# Antibody recognition of the helical face of ClpS

A phenylalanine, set on a helix among glutamates, lay at the center of the site where an antibody Fv met ClpS, the bacterial ATP-dependent Clp protease adapter protein. All structures and binding outcomes described here were computed from models of the complex, not measured.

Target sequence: MPKGEREWEQRGVEAEQVDEVSEPPMYRVLLHNDDFTTMEFVIFILENLFGHPSERAFEIMMHVHQRGVGVAGVFPFEVAEAKAKSATELARANEYPLLLTVEEA

Starting Fv: VH: QVQLVQSGAEVKKPGASVKVSCRASGYTLSKKMISWVRQAPGQGLEWMGWIIPDSDLADYSQKLQGRVTMTTDTSTNTVYMELRTLQSDDTAVYYCARLPILGISSDHPNYKDVWGQGTTVTVSS VL: DVVMTQSPLSLPVTLGQPASISCRSSQSLLNFIGNNYLNWFQQGPGQSPRRLIYKASYRFSGVPDRFSGSGSGTDFTLKISRVEAEDVGVYYCMQTTKLQITFGGGTKVEIK

Computed backbone of the complex, before any changes:
């Protein structure tokens, strides 16, 4: 979108506001460790739903396993919510209790 | 006994739509992924898409995107596949199947595939 | 999409002799844990398909041990050590590395 212009510059004094183009607020999708969801499933969702290459998906999965929680990805709010929901539904379809949550980054 | 029972054969004209039903028997349909696979006469198997019943989560093959819709009716334990704008090369047997998509998490013998009996759809002028 | 290419398209065999079917994928099916998400199905005449092999080399319960799968990455093989009459039909490879599932084009095994 072009910046809203101004009509000004030239007339009486009107403080010109400069619009900053900013990124939308970003949100982390968190994966939480549990004792039932397999390593293979976690890697699968990180690759297929969060777009990570296989090696990176493995690293994230190991971090979740070791630290109890890890970041699956960072997205604008509606995308983060949709990905967390899709991953959760896929997990339940495979009888896994995997927990995903969303928080502001 | 777990079964998937499909609706009967259909004959359609080019440009029409077809809606095939797949009813689960012996278990509640919710939460288990259902795939649709078709097979044209003398041809191979073609994956069309999958749906997780009792959710809005579905995905369709790139080839059929925009022409296919899968829905569920949990009150009748049934999944539907609708294919629109039919052409003669859509003539096929259409299968619904409960196929664990990951195989990787279902090494156990109790996670068996379940296939419907197939529904023949013929598209001819 | 991951393209799955099978060869041969038709495989006439003599009862009791071995058969070998090849499947190649357009991209690797191997994940970082070391599993290949490649499946083999068999479809007998007039029947629904049945899965024989998962993860490239593991037989499903009830599948005879004359069926074996091998390969890794992009190249996979299904072998039948001694073909029996019930083995006629079309064999398909199928990848489940992606949610966009794809099948190979099929290999028809028939008794000559």
């Amino acid at each position: 979108m072009p910046k809203g212009e101004r009509e000004w510059e030239q007339r009486g004094v009107e403080a010109e506001q400069v619009d900053e183009v900013s990124e939308p607020p970003m949100y982390r999708v968190l994966l939480h460790n549990d004792d039932f969801t397999t390593m293979e499933f976690v890697i699968f969702i990180l690759e297929n739903l969060f777009g990570h290459p296989s090696e990176r998906a493995f690293e994230i999965m190991m971090h979740v396993h070791q630290r109890g929680v890890g970041v699956a990805g960072v997205f604008p709010f509606e995308v983060a919510e949709a990905k967390a929901k899709s991953a959760t539904e896929l997990a339940r379809a495979n009888e896994y209790p995997l927990l995903l949550t969303v928080e502001e980054a | 006994q777990v079964q998937l029972v499909q609706s009967g054969a259909e004959v359609k004209k080019p440009g029409a739509s077809v809606k095939v039903s797949c009813r689960a028997s012996g278990y509640t349909l919710s939460k288990k992924m259902i795939s649709w696979v078709r097979q044209a006469p003398g041809q191979g198997l073609e994956w069309m898409g999958w749906i997780i019943p009792d959710s809005d989560l579905a995905d369709y093959s790139q080839k059929l995107q925009g022409r296919v819709t899968m829905t569920t009716d949990t009150s009748t334990n049934t999944v539907y596949m609708e294919l629109r704008t039919l052409q003669s090369d859509d003539t096929a047997v259409y299968y619904c199947a409960r196929l664990p998509i990951l195989g990787i998490s279902s090494d156990h013998p109790n996670y068996k595939d379940v296939w419907g009996q197939g529904t023949t759809v013929t598209v001819s002028s | 999409d991951v393209v799955m290419t099978q060869s041969p398209l038709s495989l006439p065999v003599t009862l009791g002799q071995p058969a070998s079917i090849s499947c190649r994928s357009s991209q690797s099916l191997l994940n970082f844990i070391g599993n290949n998400y490649l499946n083999w199905f068999q479809q007998g005449p007039g029947q629904s398909p049945r899965r024989l092999i998962y993860k490239a080399s593991y037989r499903f319960s009830g599948v005879p041990d004359r069926f074996s799968g091998s390969g890794s990455g992009t190249d996979f093989t299904l072998k039948i050590s001694r073909v029996e009459a019930e083995d006629v039909g079309v064999y398909y490879c199928m990848q489940t590395t992606k949610l966009q599932i794809t099948f190979g084009g099929g290999t028809k095994v028939e008794i000559k």

That phenylalanine was ClpS Phe44, touched by both heavy-chain Leu102 and light-chain Leu99. The light chain also covered ClpS residues between Met39 and Phe58, while the heavy chain reached those between Ser86 and Glu95. Numbering is sequential along each chain. Each design was compared with the baseline, the best design up to that point.

## 1. Light-chain F32G

Light-chain F32G was predicted to improve binding and became the baseline. In CDR-L1, Phe32 had rested against ClpS Ser54, Glu55 and Phe58, with a backbone hydrogen bond to Ser54. Glycine instead bonded through its backbone to ClpS Glu47, and light-chain Asn31 gained contact with ClpS Ile43. A more flexible loop may have settled differently.

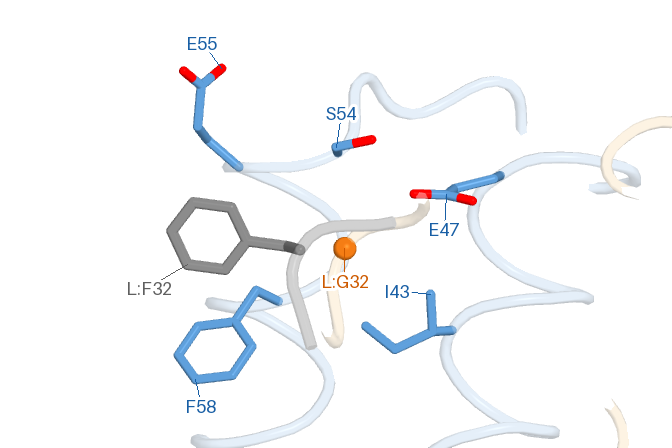
Light-chain F32G, with the old side chain in gray, the new residue in orange, and ClpS Ile43, Glu47, Ser54, Glu55 and Phe58 in blue. Here and below, any dashes link polar atoms that lie close in one sampled model; the text follows the consensus of the predictions, so the two can differ.

## 2. Heavy-chain S55G and S106E, light-chain L99G

Heavy-chain S55G and S106E with light-chain L99G greatly underperformed in silico and were discarded. The complex could not be modeled reliably. Previously, Ser55 had touched ClpS Glu89, Ser106 had lacked a stable partner, and Leu99 in CDR-L3 had lain against ClpS Phe44 and Asn48. Removing that leucine's nonpolar bulk was a plausible but unisolated cause.

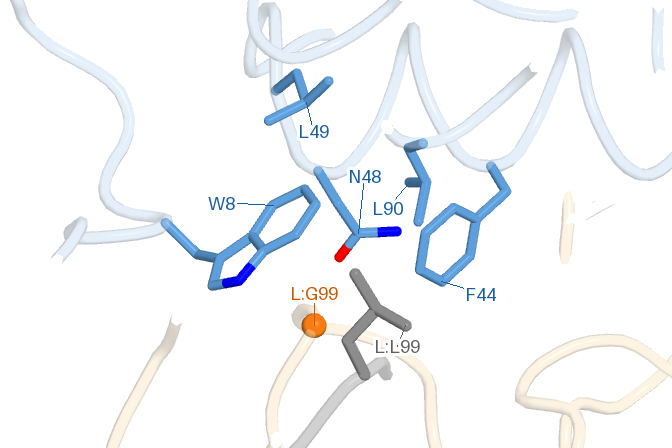
Light-chain L99G near ClpS Phe44, Asn48 and Leu49.

## 3. Light-chain I33L and T97R

With light-chain I33L and T97R, predicted affinity was higher, and both entered the baseline. Ile33 had by then touched only ClpS Met39, whereas leucine also reached Glu40, Ile43 and Phe58. In CDR-L3, Arg97 kept threonine's backbone hydrogen bond to ClpS Asn48 while adding a salt bridge to Glu47 and a hydrogen bond to Ser54. Better nonpolar fit, charge pairing or both could have contributed.

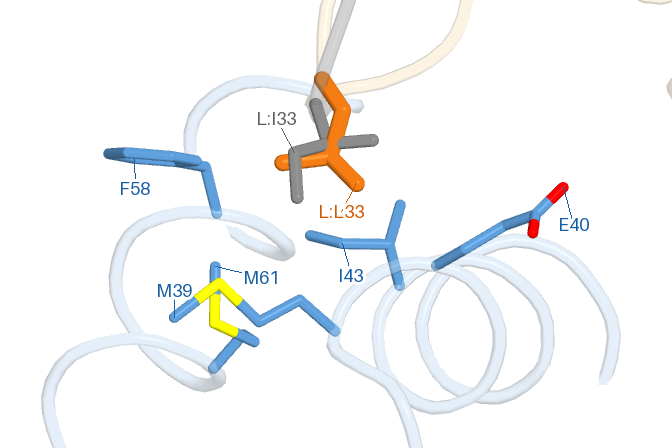
Light-chain I33L beside ClpS Met39, Glu40, Ile43 and Phe58.

## 4. Heavy-chain I52L and S55E, light-chain L33E

Combining heavy-chain I52L and S55E with light-chain L33E was computed to be highly unfavorable, so the baseline stood. In CDR-H2, Leu52 retained isoleucine's contacts with ClpS Leu90 and Ala93 and added Glu89, but Glu55 placed a negative charge beside that same glutamate. Light-chain Glu33 lost ClpS Glu40 and Phe58. Repulsion and poorer packing probably acted together.

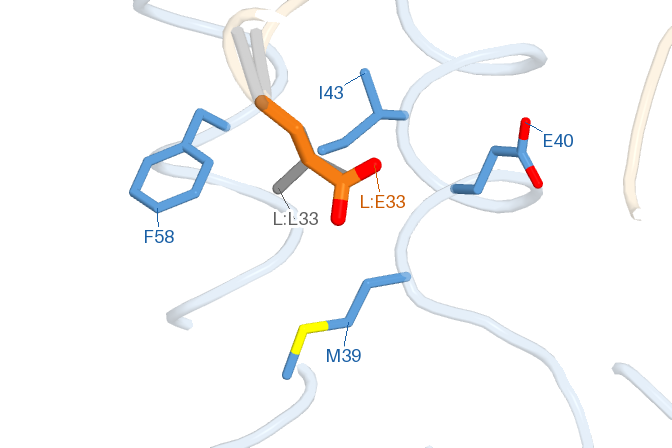
Light-chain L33E near ClpS Met39, Glu40, Ile43 and Phe58, with the old binder superimposed on the new pose.

## 5. Heavy-chain S55L and Y111I, light-chain N31P

Heavy-chain S55L and Y111I with light-chain N31P were predicted to impair binding severely and were dropped. Leu55 lost serine's contact with ClpS Glu89, and Ile111 lost tyrosine's faint touch on Asn94. Pro31 left ClpS Ile43, merely grazing Glu47 and Ser54. Light-chain Tyr37 also lost its hydrogen bond to ClpS Glu40, and heavy-chain Leu102 left Phe41. Proline may have distorted CDR-L1, though it was not tested alone.

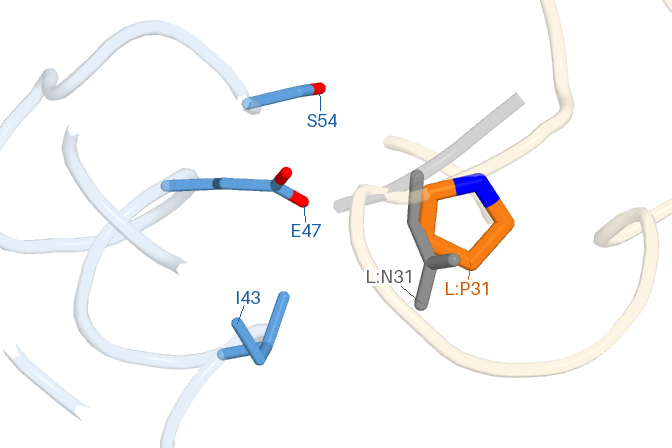
Light-chain N31P near ClpS Ile43, Glu47 and Ser54.

## 6. Heavy-chain S30T

Heavy-chain S30T left predicted affinity essentially unchanged and was not retained. Neither side chain at this CDR-H1 position engaged ClpS consistently. A salt bridge appeared between heavy-chain Asp56 and ClpS Lys85, without evident benefit.

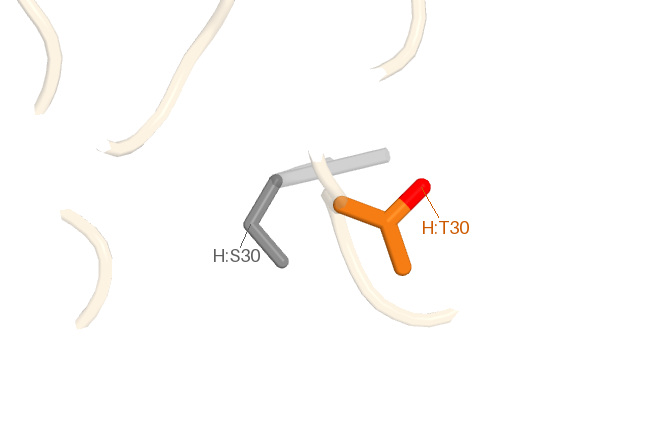
Heavy-chain S30T, with no ClpS residue close enough to be drawn.

## 7. Heavy-chain L102N

Heavy-chain L102N underperformed in silico and was rejected. From CDR-H3, leucine had packed against ClpS Glu40, Phe41 and Phe44, while asparagine held no lasting contact. A polar amide was probably a poor partner for the aromatic rings. Heavy-chain Leu57 also lost ClpS Glu89, and a hydrogen bond gained between light-chain Asn35 and ClpS Glu40 did not compensate.

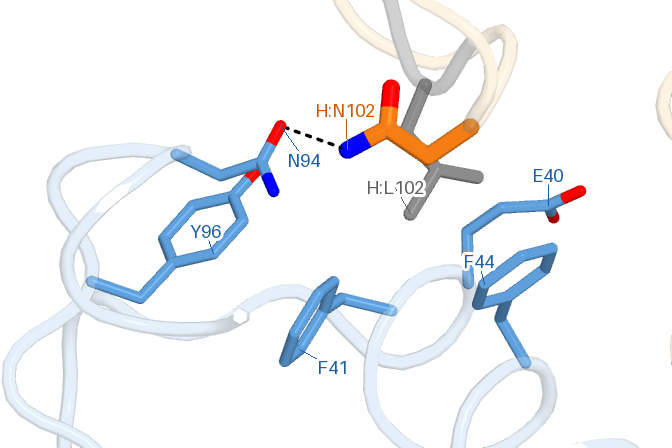
Heavy-chain L102N facing ClpS Glu40, Phe41 and Phe44.

## 8. Heavy-chain L57T, light-chain G32R

Heavy-chain L57T with light-chain G32R was computed to be neutral, leaving the baseline in place. Thr57 gave up leucine's contact with ClpS Ser86 but hydrogen-bonded to Glu89. Arg32 traded glycine's bond to ClpS Glu47 for a salt bridge to Glu55 and contact with Phe58. Light-chain Asn31 and Arg97 lost some packing, so gains and losses may have canceled.

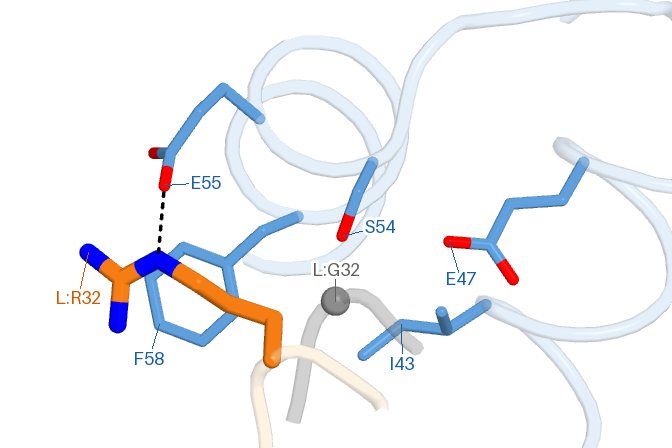
Light-chain G32R near ClpS Glu47, Glu55 and Phe58.

## 9. Light-chain L33E

Predicted affinity was lower with light-chain L33E alone, and leucine stayed. Glutamate kept ClpS Ile43 but lost Met39, Glu40 and Phe58. A carboxylate seemed ill suited to a largely nonpolar patch bordered by an acid. The penalty was smaller than in design 4, suggesting that the heavy-chain changes there had added their own cost.

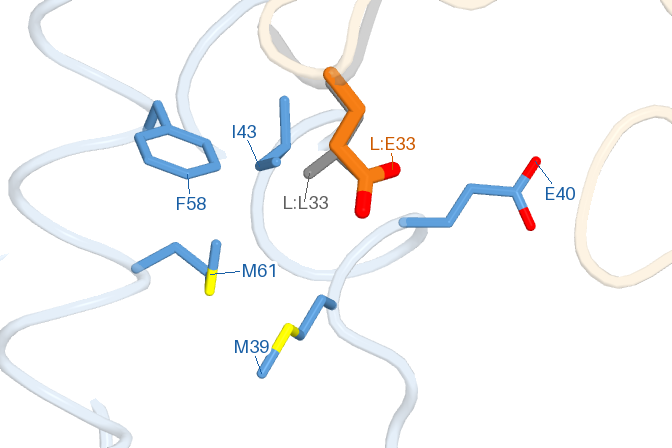
Light-chain L33E beside ClpS Met39, Glu40, Ile43 and Phe58.

## 10. Heavy-chain D54G, light-chain G32R

Heavy-chain D54G with light-chain G32R matched the baseline in silico and was set aside. Heavy-chain position 54 had no regular partner before or after. Arg32 again displaced the backbone bond to ClpS Glu47, this time leaning on Ser54 and Phe58. Its earlier salt bridge to ClpS Glu55 did not recur, suggesting a loosely held pairing.

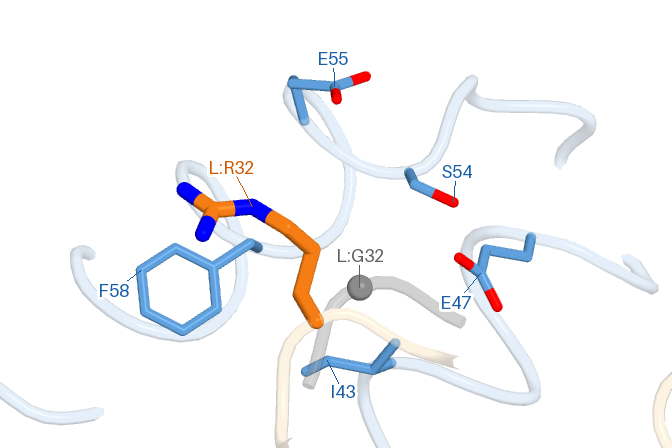
Light-chain G32R near ClpS Glu47, Ser54 and Phe58.

## 11. Heavy-chain K31R and N110H, light-chain G32F

Heavy-chain K31R and N110H with light-chain G32F outperformed the baseline in silico and replaced it. Arg31 in CDR-H1 lay against ClpS Arg92, which lysine had only brushed, while His110 lost asparagine's slight touch on Glu95. Phe32 regained its original contacts with ClpS Ser54, Glu55 and Phe58, although light-chain Arg97 lost its hydrogen bond to Ser54. Since removing this ring had been favorable in design 1, either its value depended on its new neighbors or the heavy-chain changes supplied the gain.

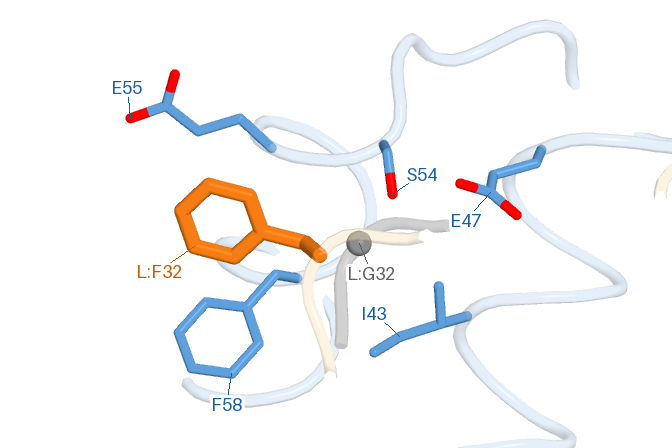
Light-chain G32F beside ClpS Ser54, Glu55 and Phe58.

## 12. Heavy-chain L57Q

Heavy-chain L57Q was predicted to impair binding and was not kept. Glutamine still touched ClpS Ser86 but lost Glu89, which heavy-chain Ile52 picked up. Both leucine and the threonine of design 8 had reached Glu89, so that contact may have mattered more than hydrophobicity itself.

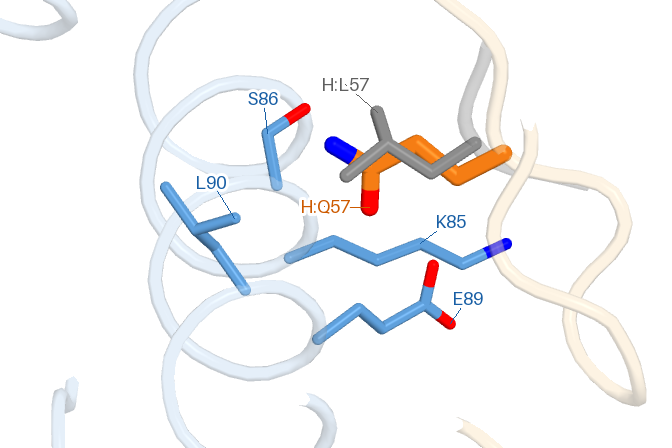
Heavy-chain L57Q near ClpS Ser86 and Glu89.

## 13. Heavy-chain I101L, light-chain F32Y

Heavy-chain I101L with light-chain F32Y made no appreciable difference to predicted affinity, and the baseline remained. Tyrosine reproduced phenylalanine's contacts. In CDR-H3, Leu101 newly reached ClpS Phe44, and Ile104 took over Phe41 and Phe44 from Leu102. The rings thus stayed covered by aliphatic side chains, which may explain the even result.

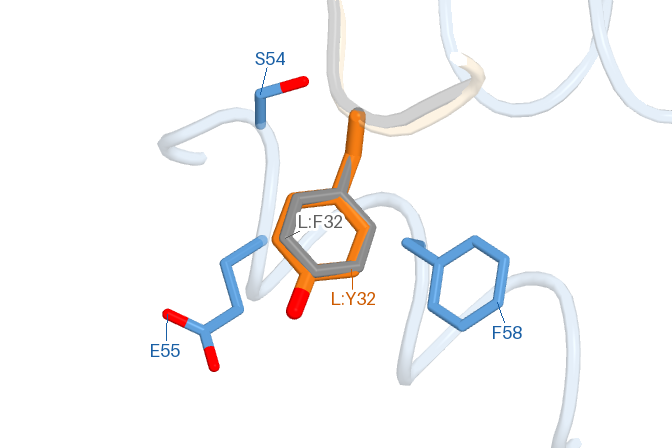
Light-chain F32Y beside ClpS Ser54, Glu55 and Phe58.

## 14. Light-chain L33A and Y37F

Light-chain L33A and Y37F were computed to be unfavorable together and were discarded. Alanine retained only ClpS Phe58 among leucine's partners. Phe37 still touched ClpS Glu40 but lacked the hydroxyl to hydrogen-bond with it. Either CDR-L1 loss could have been responsible.

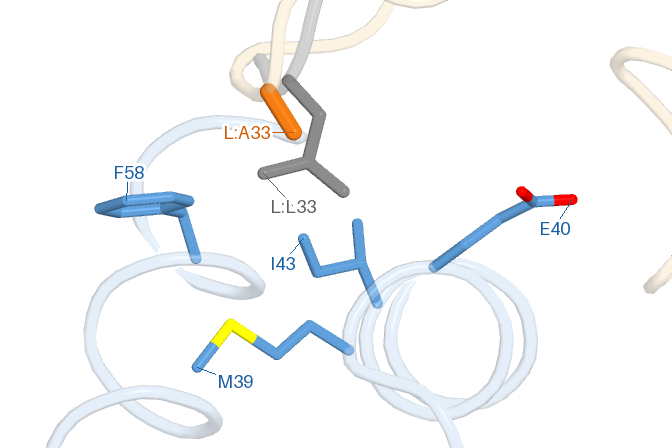
Light-chain L33A near ClpS Met39, Glu40, Ile43 and Phe58.

## 15. Heavy-chain M33Y, light-chain L33I and L99T

Predicted affinity was far lower for heavy-chain M33Y with light-chain L33I and L99T, and none was adopted. Tyrosine replaced methionine's marginal touch on ClpS Leu90 with packing on Ala93 and Asn94 and a hydrogen bond to Asn94. Light-chain Ile33 lost ClpS Glu40, while Thr99 kept leucine's partners. These contacts did not explain so large a decline.

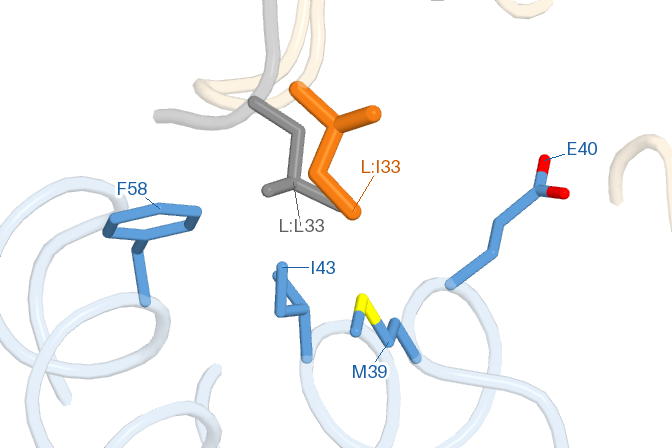
Light-chain L33I beside ClpS Met39, Glu40, Ile43 and Phe58.

## 16. Heavy-chain A58T

Heavy-chain A58T performed like the baseline in silico and was not carried forward. This CDR-H2 position formed no persistent contact with ClpS as either alanine or threonine.

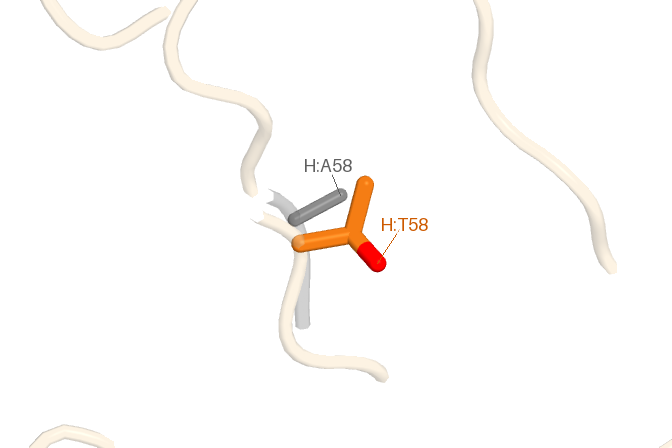
Heavy-chain A58T, with no ClpS residue near enough to show.

## 17. Heavy-chain I101L and I104T

Heavy-chain I101L and I104T were predicted to leave binding about the same and were not adopted. Neither CDR-H3 isoleucine had engaged ClpS steadily. Leu101 did not repeat its earlier contact with ClpS Phe44, and Thr104 only skimmed Glu40.

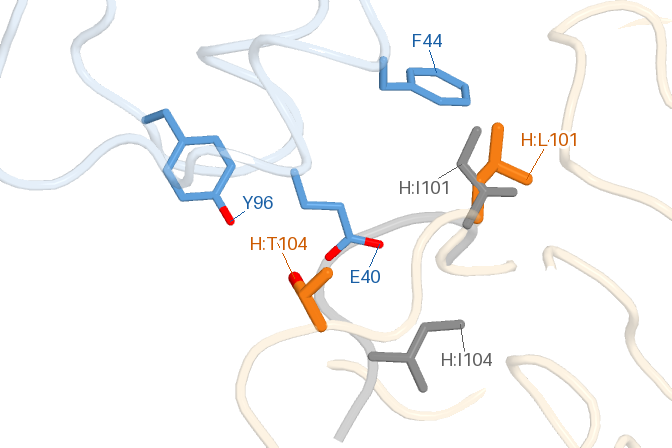
Heavy-chain I104T and I101L near ClpS Glu40, Phe44 and Tyr96.

## What ClpS asked of a binder

Design 11 was the best overall, with a confidently modeled interface and far higher predicted affinity than the start. It carried heavy-chain K31R and N110H and light-chain I33L and T97R, with light-chain Phe32 restored.

Final Fv: VH: QVQLVQSGAEVKKPGASVKVSCRASGYTLSRKMISWVRQAPGQGLEWMGWIIPDSDLADYSQKLQGRVTMTTDTSTNTVYMELRTLQSDDTAVYYCARLPILGISSDHPHYKDVWGQGTTVTVSS VL: DVVMTQSPLSLPVTLGQPASISCRSSQSLLNFLGNNYLNWFQQGPGQSPRRLIYKASYRFSGVPDRFSGSGSGTDFTLKISRVEAEDVGVYYCMQTRKLQITFGGGTKVEIK

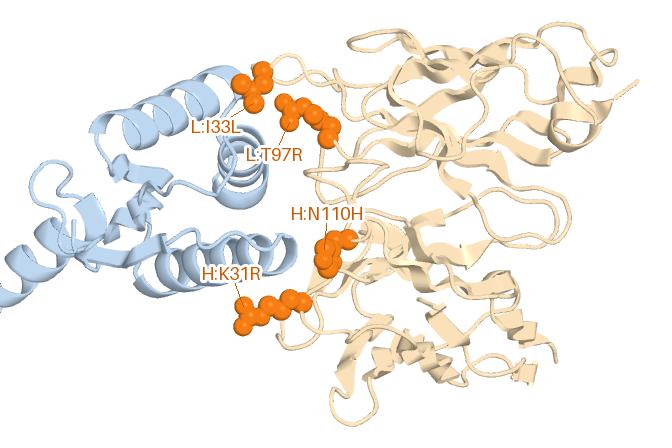
The final complex, with ClpS in pale blue, the Fv in pale orange and side chains that differ from the start as orange spheres.

The predictions favored aliphatic cover for the nonpolar surface of ClpS: heavy-chain Leu102 on Phe41 and Phe44, and light-chain Leu33 on Met39, Ile43 and Phe58. Single changes supported both. Light-chain Leu99 on ClpS Phe44 also appeared valuable, though it was altered only in combinations. Heavy-chain Ile52, Ser55 and Leu57 covered the ClpS helix from Ser86 to Ala93, with heavy-chain Arg31 against ClpS Arg92.

Around this core, the favored design met acids with cations or hydrogen-bond donors: light-chain Lys55 and Tyr37 at ClpS Glu40, light-chain Arg97 at ClpS Glu47, and heavy-chain Lys32 at ClpS Glu95. Light-chain position 32 was permissive, accommodating glycine, arginine or an aromatic ring.

The predictions argued against a polar replacement for heavy-chain Leu102, an acid at light-chain 33 and glutamine at heavy-chain 57. On evidence from combined changes only, they also disfavored shrinking light-chain Leu33 or Leu99, removing the hydroxyl of light-chain Tyr37, proline at light-chain 31, and a negative charge facing ClpS Glu89.